# Substitutions in a minibinder for a bacterial CENP-V/GFA domain-containing protein

Target sequence: MTSQETEVFTGACGCGQVTYRMSSAPMFVHCCHCQECQKQTGSAYVLNAIIEADRVSCSGETTEHSLATPSGKGQIITRCASCGTAVFSSYLVRLGKLTYVRVGTLDNPDLCPPDAQIFTASKQAWVPLNKDIPIFENFYEFKDVWPEEAYRRLNAIFG

Starting binder sequence: SKEQMERELKDNREMYRRALKTLKRAEKLKKEGKMDFKDHTLLAHAQQEVQLLQFIIENYENQ

Co-folded model of the target and the binder:
Amino acid sequence: MTSQETEVFTGACGCGQVTYRMSSAPMFVHCCHCQECQKQTGSAYVLNAIIEADRVSCSGETTEHSLATPSGKGQIITRCASCGTAVFSSYLVRLGKLTYVRVGTLDNPDLCPPDAQIFTASKQAWVPLNKDIPIFENFYEFKDVWPEEAYRRLNAIFG
Amino acid sequence: SKEQMERELKDNREMYRRALKTLKRAEKLKKEGKMDFKDHTLLAHAQQEVQLLQFIIENYENQ
Repeated sequence: MTSQETEVFTGACGCGQVTYRMSSAPMFVHCCHCQECQKQTGSAYVLNAIIEADRVSCSGETTEHSLATPSGKGQIITRCASCGTAVFSSYLVRLGKLTYVRVGTLDNPDLCPPDAQIFTASKQAWVPLNKDIPIFENFYEFKDVWPEEAYRRLNAIFG
Repeated sequence: SKEQMERELKDNREMYRRALKTLKRAEKLKKEGKMDFKDHTLLAHAQQEVQLLQFIIENYENQ
């Protein structure tokens, strides 16, 4: 029997009660230094892997925490109901079709290195930036930054 | 359906307008040195939402 080597993107909360699987590589990975990310995690930055919501399956009991956003639709943070580890977030601007997976909760986070470093204007001073990875003081335009394949995946979600 | 696409486009344009208004207000406060912590959070969210909504709207308009 020959097995095909396939990247397996599985993850879990800290206590193991919540587990999830991404059925493919993400479209794009952010290393976000914004002040909100620092507050939500108590850390210097957050790595978020952006993927189609229907490519993520999840088991275990979760809680959801809503945050207001400028569009009026909101953002939801999904956490393990037992240990509180945040595993996903989503923006509800018709973008409930996208899931942002917290890379640090993957079983192998090295599968999802950042593709861009964003909101570095808010970066903690001690943190060095990787010059081989695009750096943005704030945000960017998708057309200018996303690889063609990732951009096609995004288009497919919206039509 | 064409009717569903038109409603979604209308909704996306309204969301874009709201996010853009917040972005412009936050950028003005930043230039004036009047931003508090909540303003910084709103600015980051607005920048992300504006870009994504602009992408969505342009996608609809090119169909």

Every structure and binding outcome here comes from prediction rather than measurement.

## Methionine 15 to glutamate, leucine 53 to lysine, tyrosine 60 to valine and glutamine 63 to glutamate

Do these four substitutions together improve, impair or maintain binding? They are predicted to impair it.

In the parent, Met15 lies against the target's Ser71, Lys73 and Val93, and Leu53 also meets Val93. The binder's Tyr60 and Gln63 only graze the target around Phe158. The variant cannot be placed reliably, so its contacts are unknown. New charges beside nonpolar Val93 may be costly, but no single substitution can be blamed.

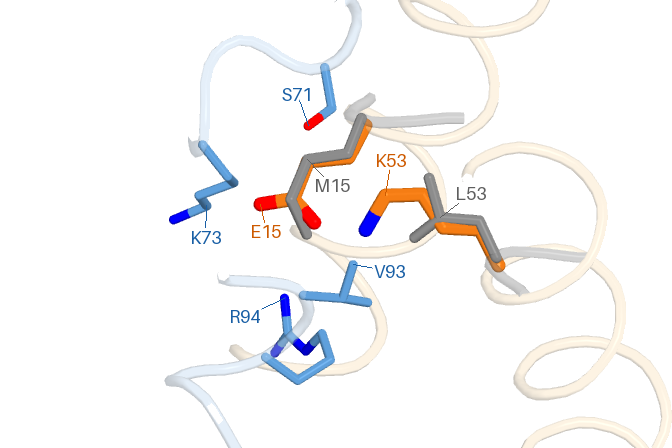
Methionine 15 to glutamate and leucine 53 to lysine, with old side chains gray, new ones orange, and the target's Ser71, Lys73, Val93 and Arg94 blue. Only one of the repeated predictions is pictured each time, with dashes for its possible hydrogen bonds; the text counts only contacts that most of the models share.

## Alanine 44 to serine

Does serine here make the binder less sticky? No, it is predicted to be about equally sticky. Both side chains rest on the target's Phe119 from the binder's second helix, so the added hydroxyl seems to fit without contributing much.

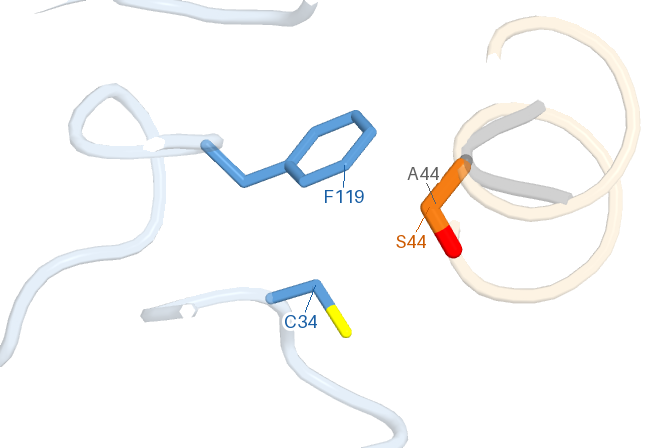
Alanine 44 to serine, beside the target's Cys34 and Phe119.

## Histidine 40 to asparagine

What happens to binding with asparagine at 40? In the prediction, very little. Asparagine keeps histidine's contact with the target's Gln35 and adds a hydrogen bond to it. Such a bond may merely replace one that the amides could make with water.

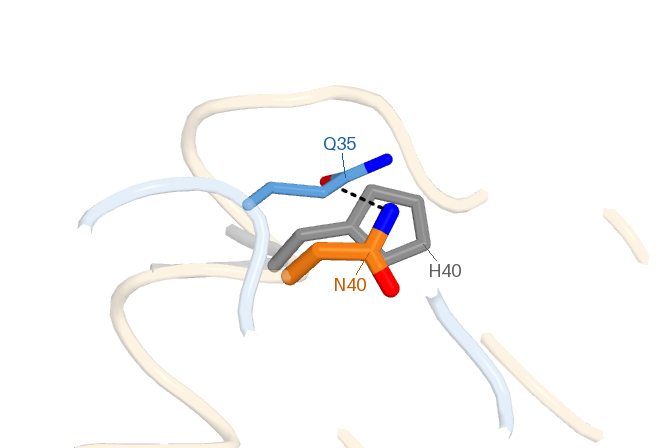
Histidine 40 to asparagine, beside the target's Gln35.

## Phenylalanine 55 to tyrosine

Does tyrosine at 55 weaken the interaction? No, the modelled interaction is essentially unaffected.

Phe55, on the second helix, sits among the target's Phe142, Tyr151, Leu154, Asn155 and Phe158. Tyrosine keeps the hydrophobic contacts and hydrogen-bonds to Asn155, while the binder's Asn59 loses its bond to that residue. Gain and loss may cancel.

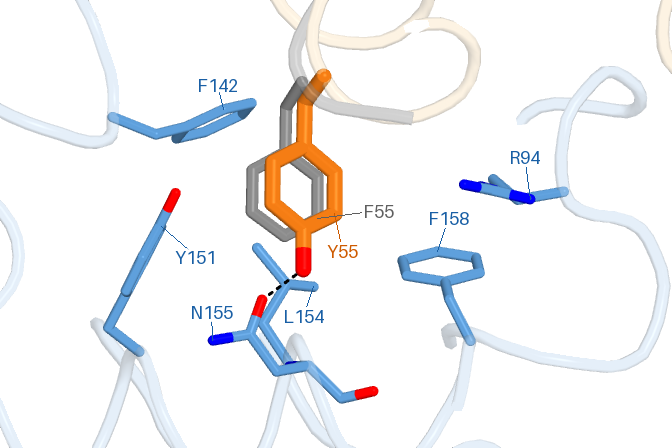
Phenylalanine 55 to tyrosine, among the target's Phe142, Tyr151, Leu154, Asn155 and Phe158.

## Phenylalanine 55 to valine

Is valine at the same position likely to improve, impair or maintain binding? It is predicted to improve it, and this variant becomes the parent.

Valine reaches only the target's Leu154 and Phe158. Further along the helix, however, the binder's His45 gains a hydrogen bond to target Tyr91, and its Gln47 shifts from target Asn138 to Phe139. Removing the bulky ring may let the whole helix settle more favorably.

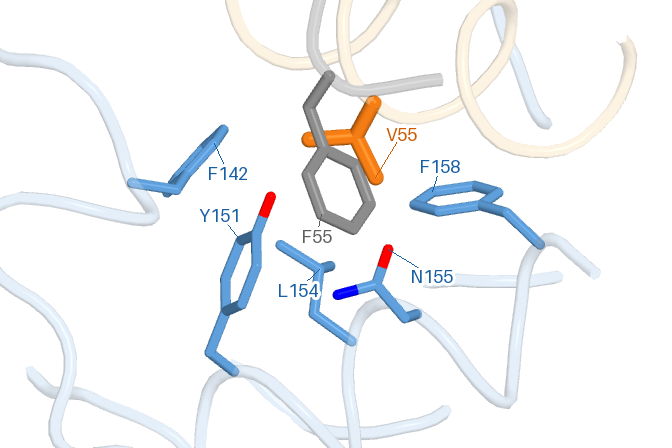
Phenylalanine 55 to valine, with the target's Phe142, Tyr151, Leu154 and Phe158.

## Histidine 45 to glutamine

With glutamine at 45, is the binder less sticky? No, its predicted grip is about the same. Glutamine stays against the target's Thr69 and Pro70 but gives up histidine's contact and hydrogen bond with Tyr91, suggesting that this bond is dispensable.

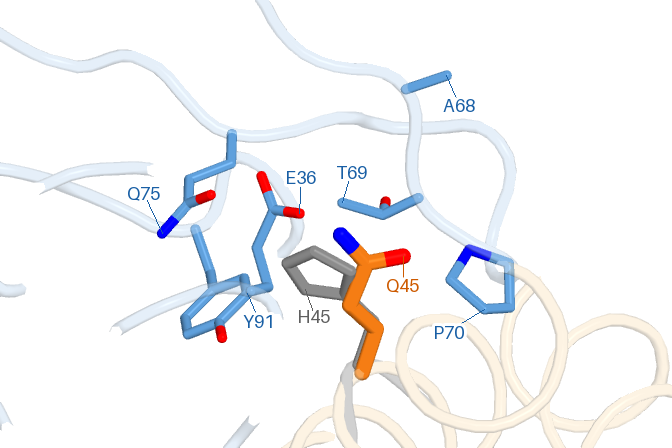
Histidine 45 to glutamine, near the target's Thr69, Pro70 and Tyr91.

## Phenylalanine 37 to glutamate

What happens if position 37 becomes glutamate? Predicted binding gets weaker.

Phe37, early in the second helix, lies against the target's Gln35 and Lys39. Glutamate trades that packing for a salt bridge with Lys39, and the binder's Val55 loses touch with target Phe158. The charge pair apparently cannot replace a broad ring covering those long side chains.

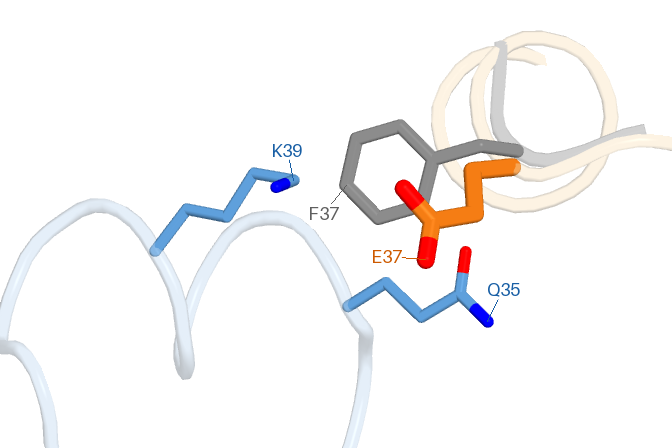
Phenylalanine 37 to glutamate, beside the target's Gln35 and Lys39.

## Glutamate 49 to phenylalanine

Does phenylalanine at 49 weaken the interaction? Yes, the computed interaction weakens.

Glu49 hydrogen-bonds to Thr69 and Ser71 in a target loop, including the backbone of Ser71. Phenylalanine still touches Ser71 but cannot make these bonds, and the binder's Gln48 also loses its bond to target Tyr91. The loop seems to need a partner that accepts hydrogen bonds.

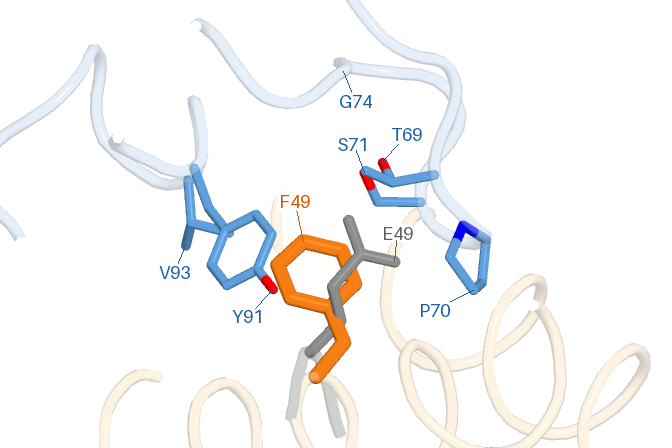
Glutamate 49 to phenylalanine, with the target's Thr69, Ser71, Tyr91 and Val93.

## Arginine 18 to aspartate

Does reversing this charge improve, impair or maintain binding? It is expected to maintain it. Either residue touches the target's Ser71 from the first helix, so charge seems unimportant here. Some contacts made by the binder's His45 and Gln47 disappear at no evident cost.

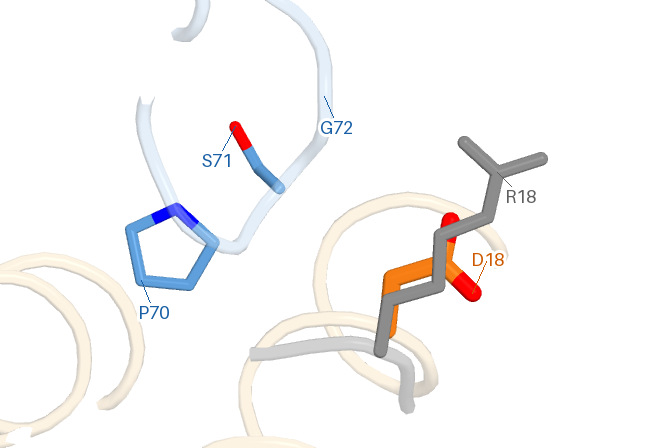
Arginine 18 to aspartate, near the target's Pro70, Ser71 and Gly72.

## Asparagine 12 to tyrosine

Does the binder lose stickiness with tyrosine at 12? No, it is modelled as similarly sticky. Asn12, on the first helix, just brushes the target's Val93, whereas the larger tyrosine reaches target Leu95. That contact may be too peripheral to matter.

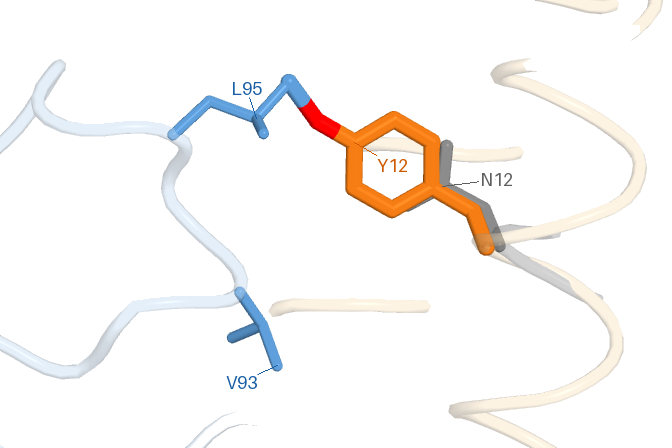
Asparagine 12 to tyrosine, near the target's Val93 and Leu95.

## Alanine 46 to glutamine

What does glutamine at 46 do to binding? Predicted binding becomes far weaker.

Ala46 sets its methyl group directly on the target's Pro70. Glutamine only skims Pro70 and Ser71, and the binder's Arg18, Thr22 and Gln47 lose contact with target Ser71, Pro70 and Phe119, respectively. The longer side chain probably lacks room and pushes both helices off their partners.

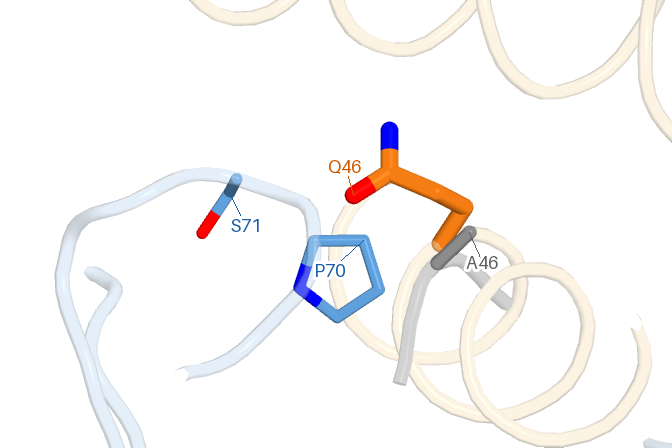
Alanine 46 to glutamine, beside the target's Pro70 and Ser71.

## Histidine 40 to glutamine

Is the interaction weakened by glutamine at 40? No, it is essentially unaffected in the prediction. Histidine's packing against the target's Gln35 gives way to a hydrogen bond. As with asparagine, one polar side chain appears to serve as well as another.

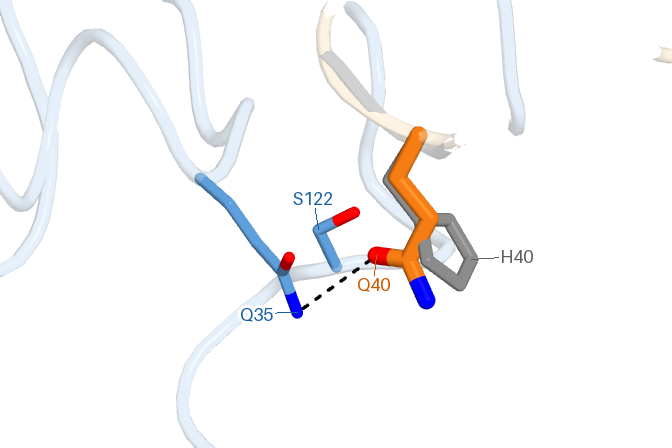
Histidine 40 to glutamine, near the target's Gln35 and Ser122.

## Phenylalanine 37 to leucine

Will leucine at 37 improve, impair or maintain binding? It is predicted to impair it.

Leucine meets the target's Gln35 and Lys39 just as phenylalanine does, so the contacts alone do not explain the drop. Since glutamate also falls short, the flat aromatic face may be what counts.

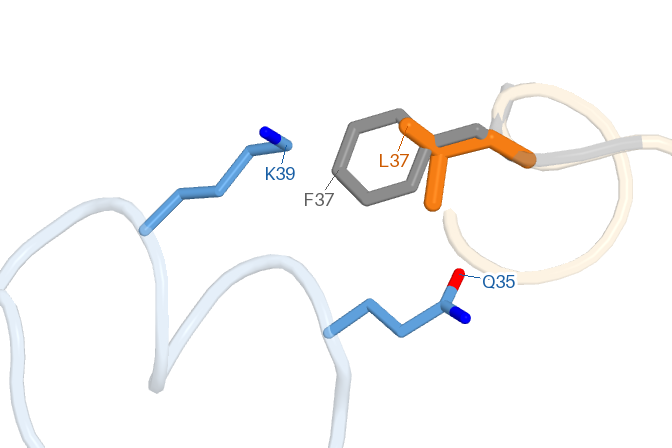
Phenylalanine 37 to leucine, beside the target's Gln35 and Lys39.

## Alanine 44 to serine, alongside Val55

Does serine make the binder less sticky now that the parent carries Val55? No, predicted stickiness again holds level. Alanine here touches the target's Cys34 and Phe119, while serine keeps only Phe119. Either small residue seems adequate.

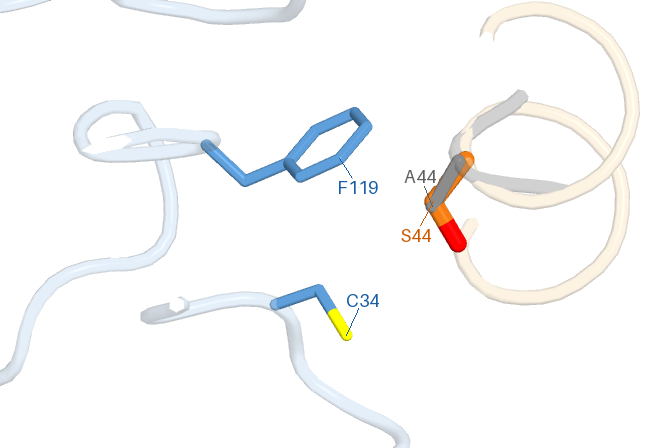
Alanine 44 to serine, with the target's Cys34 and Phe119.

## Leucine 52 to isoleucine

What happens with isoleucine at 52? Computed binding is roughly unchanged. Leucine contacts the target's Tyr91, Val93 and Phe142. Isoleucine keeps Phe142 and exchanges the others for Arg94, Leu154 and Phe158, so this largely hydrophobic surface appears to accept either shape.

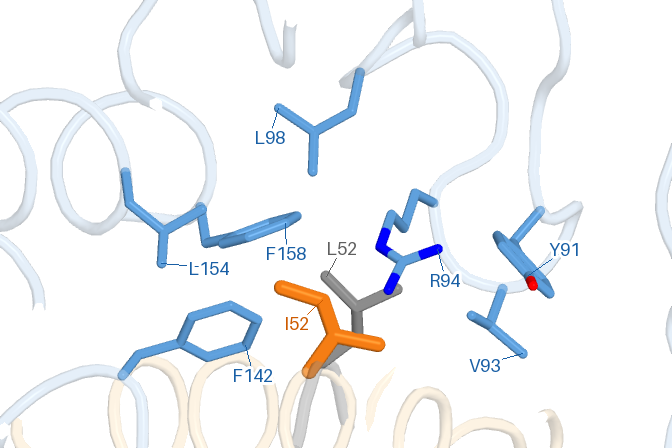
Leucine 52 to isoleucine, among the target's Tyr91, Val93, Arg94, Phe142, Leu154 and Phe158.

## Glutamine 47 to alanine

Does alanine at 47 weaken the interaction? No, the predicted interaction tightens, and this variant is the new parent.

Both residues lie against the target's Phe119 and Phe139, but with alanine the binder's Gln51 gains a hydrogen bond to the backbone of target Phe142. A methyl group may suit the two rings better than a polar amide does, and alanine also favors a helix.

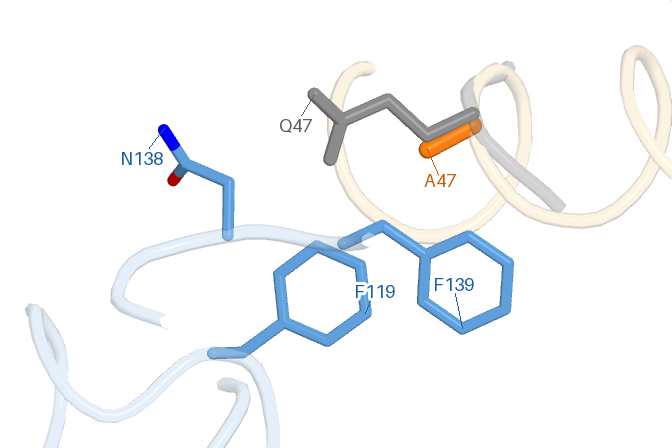
Glutamine 47 to alanine, beside the target's Phe119, Asn138 and Phe139.

## Lysine 30 to glutamine

Should we expect glutamine at 30 to improve, impair or maintain binding? The prediction is an improvement, and the substitution is carried forward.

Both residues hydrogen-bond to the target's Asn138 from the first helix. Elsewhere, the binder's Phe37 picks up target Glu36 and its His40 bonds to target Gln35, while its Arg18 and Ala19 leave target Ser71 and the recent Gln51 bond disappears. These mixed changes offer no clear explanation.

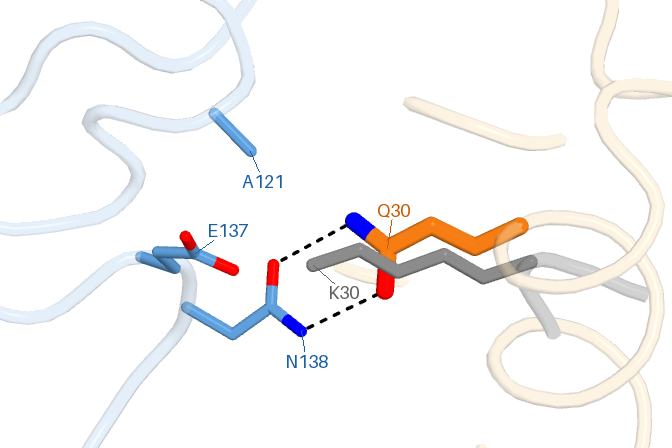
Lysine 30 to glutamine, near the target's Ala121, Glu137 and Asn138.

## Glutamine 54 to lysine

Is the binder less sticky with lysine at 54? No, it is predicted to stick about as well, and the parent stays. Glutamine hardly reaches the target's Glu141, whereas lysine forms a salt bridge with it. The cost of shedding water may offset the attraction.

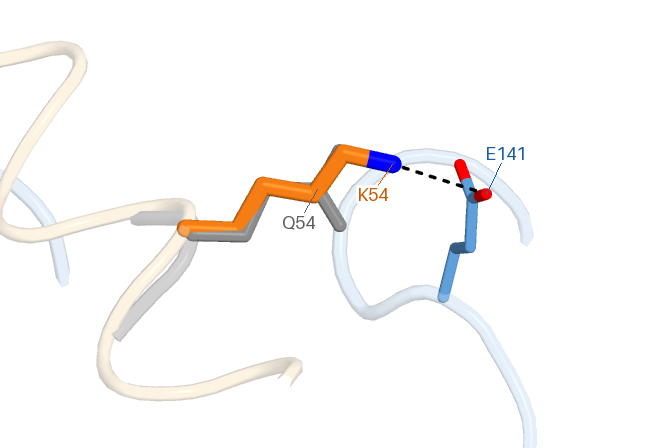
Glutamine 54 to lysine, beside the target's Glu141.

## Methionine 15 to glutamine, leucine 42 to aspartate, glutamine 54 to lysine and glutamate 58 to tryptophan

What happens when these four substitutions come together? Predicted binding improves, and all four are kept.

Gln15 retains methionine's contact with the target's Lys73 but loses Ser71, and Lys54 again pairs with target Glu141. Position 42 only grazes target Pro70 before and after, while position 58 moves its faint contact from target Lys143 and Tyr151 to Asn155. The binder's Ala19 now rests on target Pro70 and Ser71, and its Val55 reaches target Tyr151, although its Glu49 leaves target Val93. Lys54 alone makes little difference, so the gain presumably needs another of the substitutions or their combination.

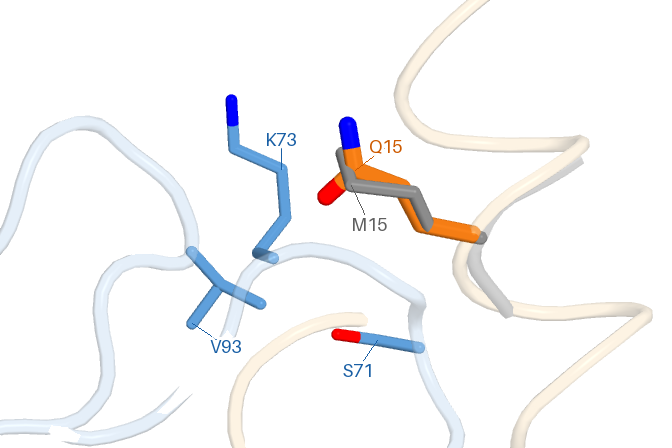
Methionine 15 to glutamine, near the target's Ser71, Lys73 and Val93.

## The resulting design and what the target wants

That variant is the best overall, with predicted binding far better than the starting design's. It differs from the start by Gln15, Gln30, Asp42, Ala47, Lys54, Val55 and Trp58.

Final binder sequence: SKEQMERELKDNREQYRRALKTLKRAEKLQKEGKMDFKDHTDLAHAAQEVQLLKVIIWNYENQ

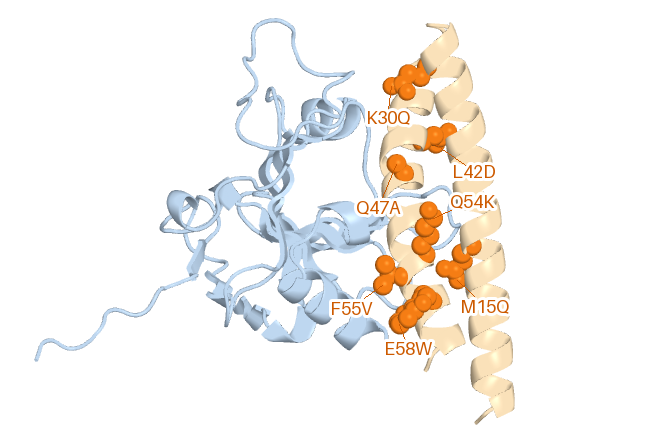
The whole final complex, with the target pale blue, the binder pale orange and the side chains that differ from the start as orange spheres.

The predictions favor a binder whose second helix carries most of the interface. Facing the target loop from Thr69 to Ser71, they favor a tiny side chain at 46 and a hydrogen-bond acceptor such as glutamate at 49. At 37 they favor an aromatic ring across the target's Gln35 and Lys39.

Against the target's hydrophobic patches, aliphatic residues do well: alanine at 47 by Phe119 and Phe139, leucine or isoleucine at 52 by Phe142, and valine at 55 by Leu154 and Phe158. On the first helix, glutamine is preferred to lysine at 30. Binder positions 12, 18, 40, 44 and 45 tolerate the alternatives tried.

The predictions argue against a long side chain at 46, a ring at 49 or 55, and removing the ring at 37. More tentatively, they disfavor new charges near the target's Val93. An extra hydrogen bond or salt bridge is no guarantee of better predicted binding, especially when it costs good packing.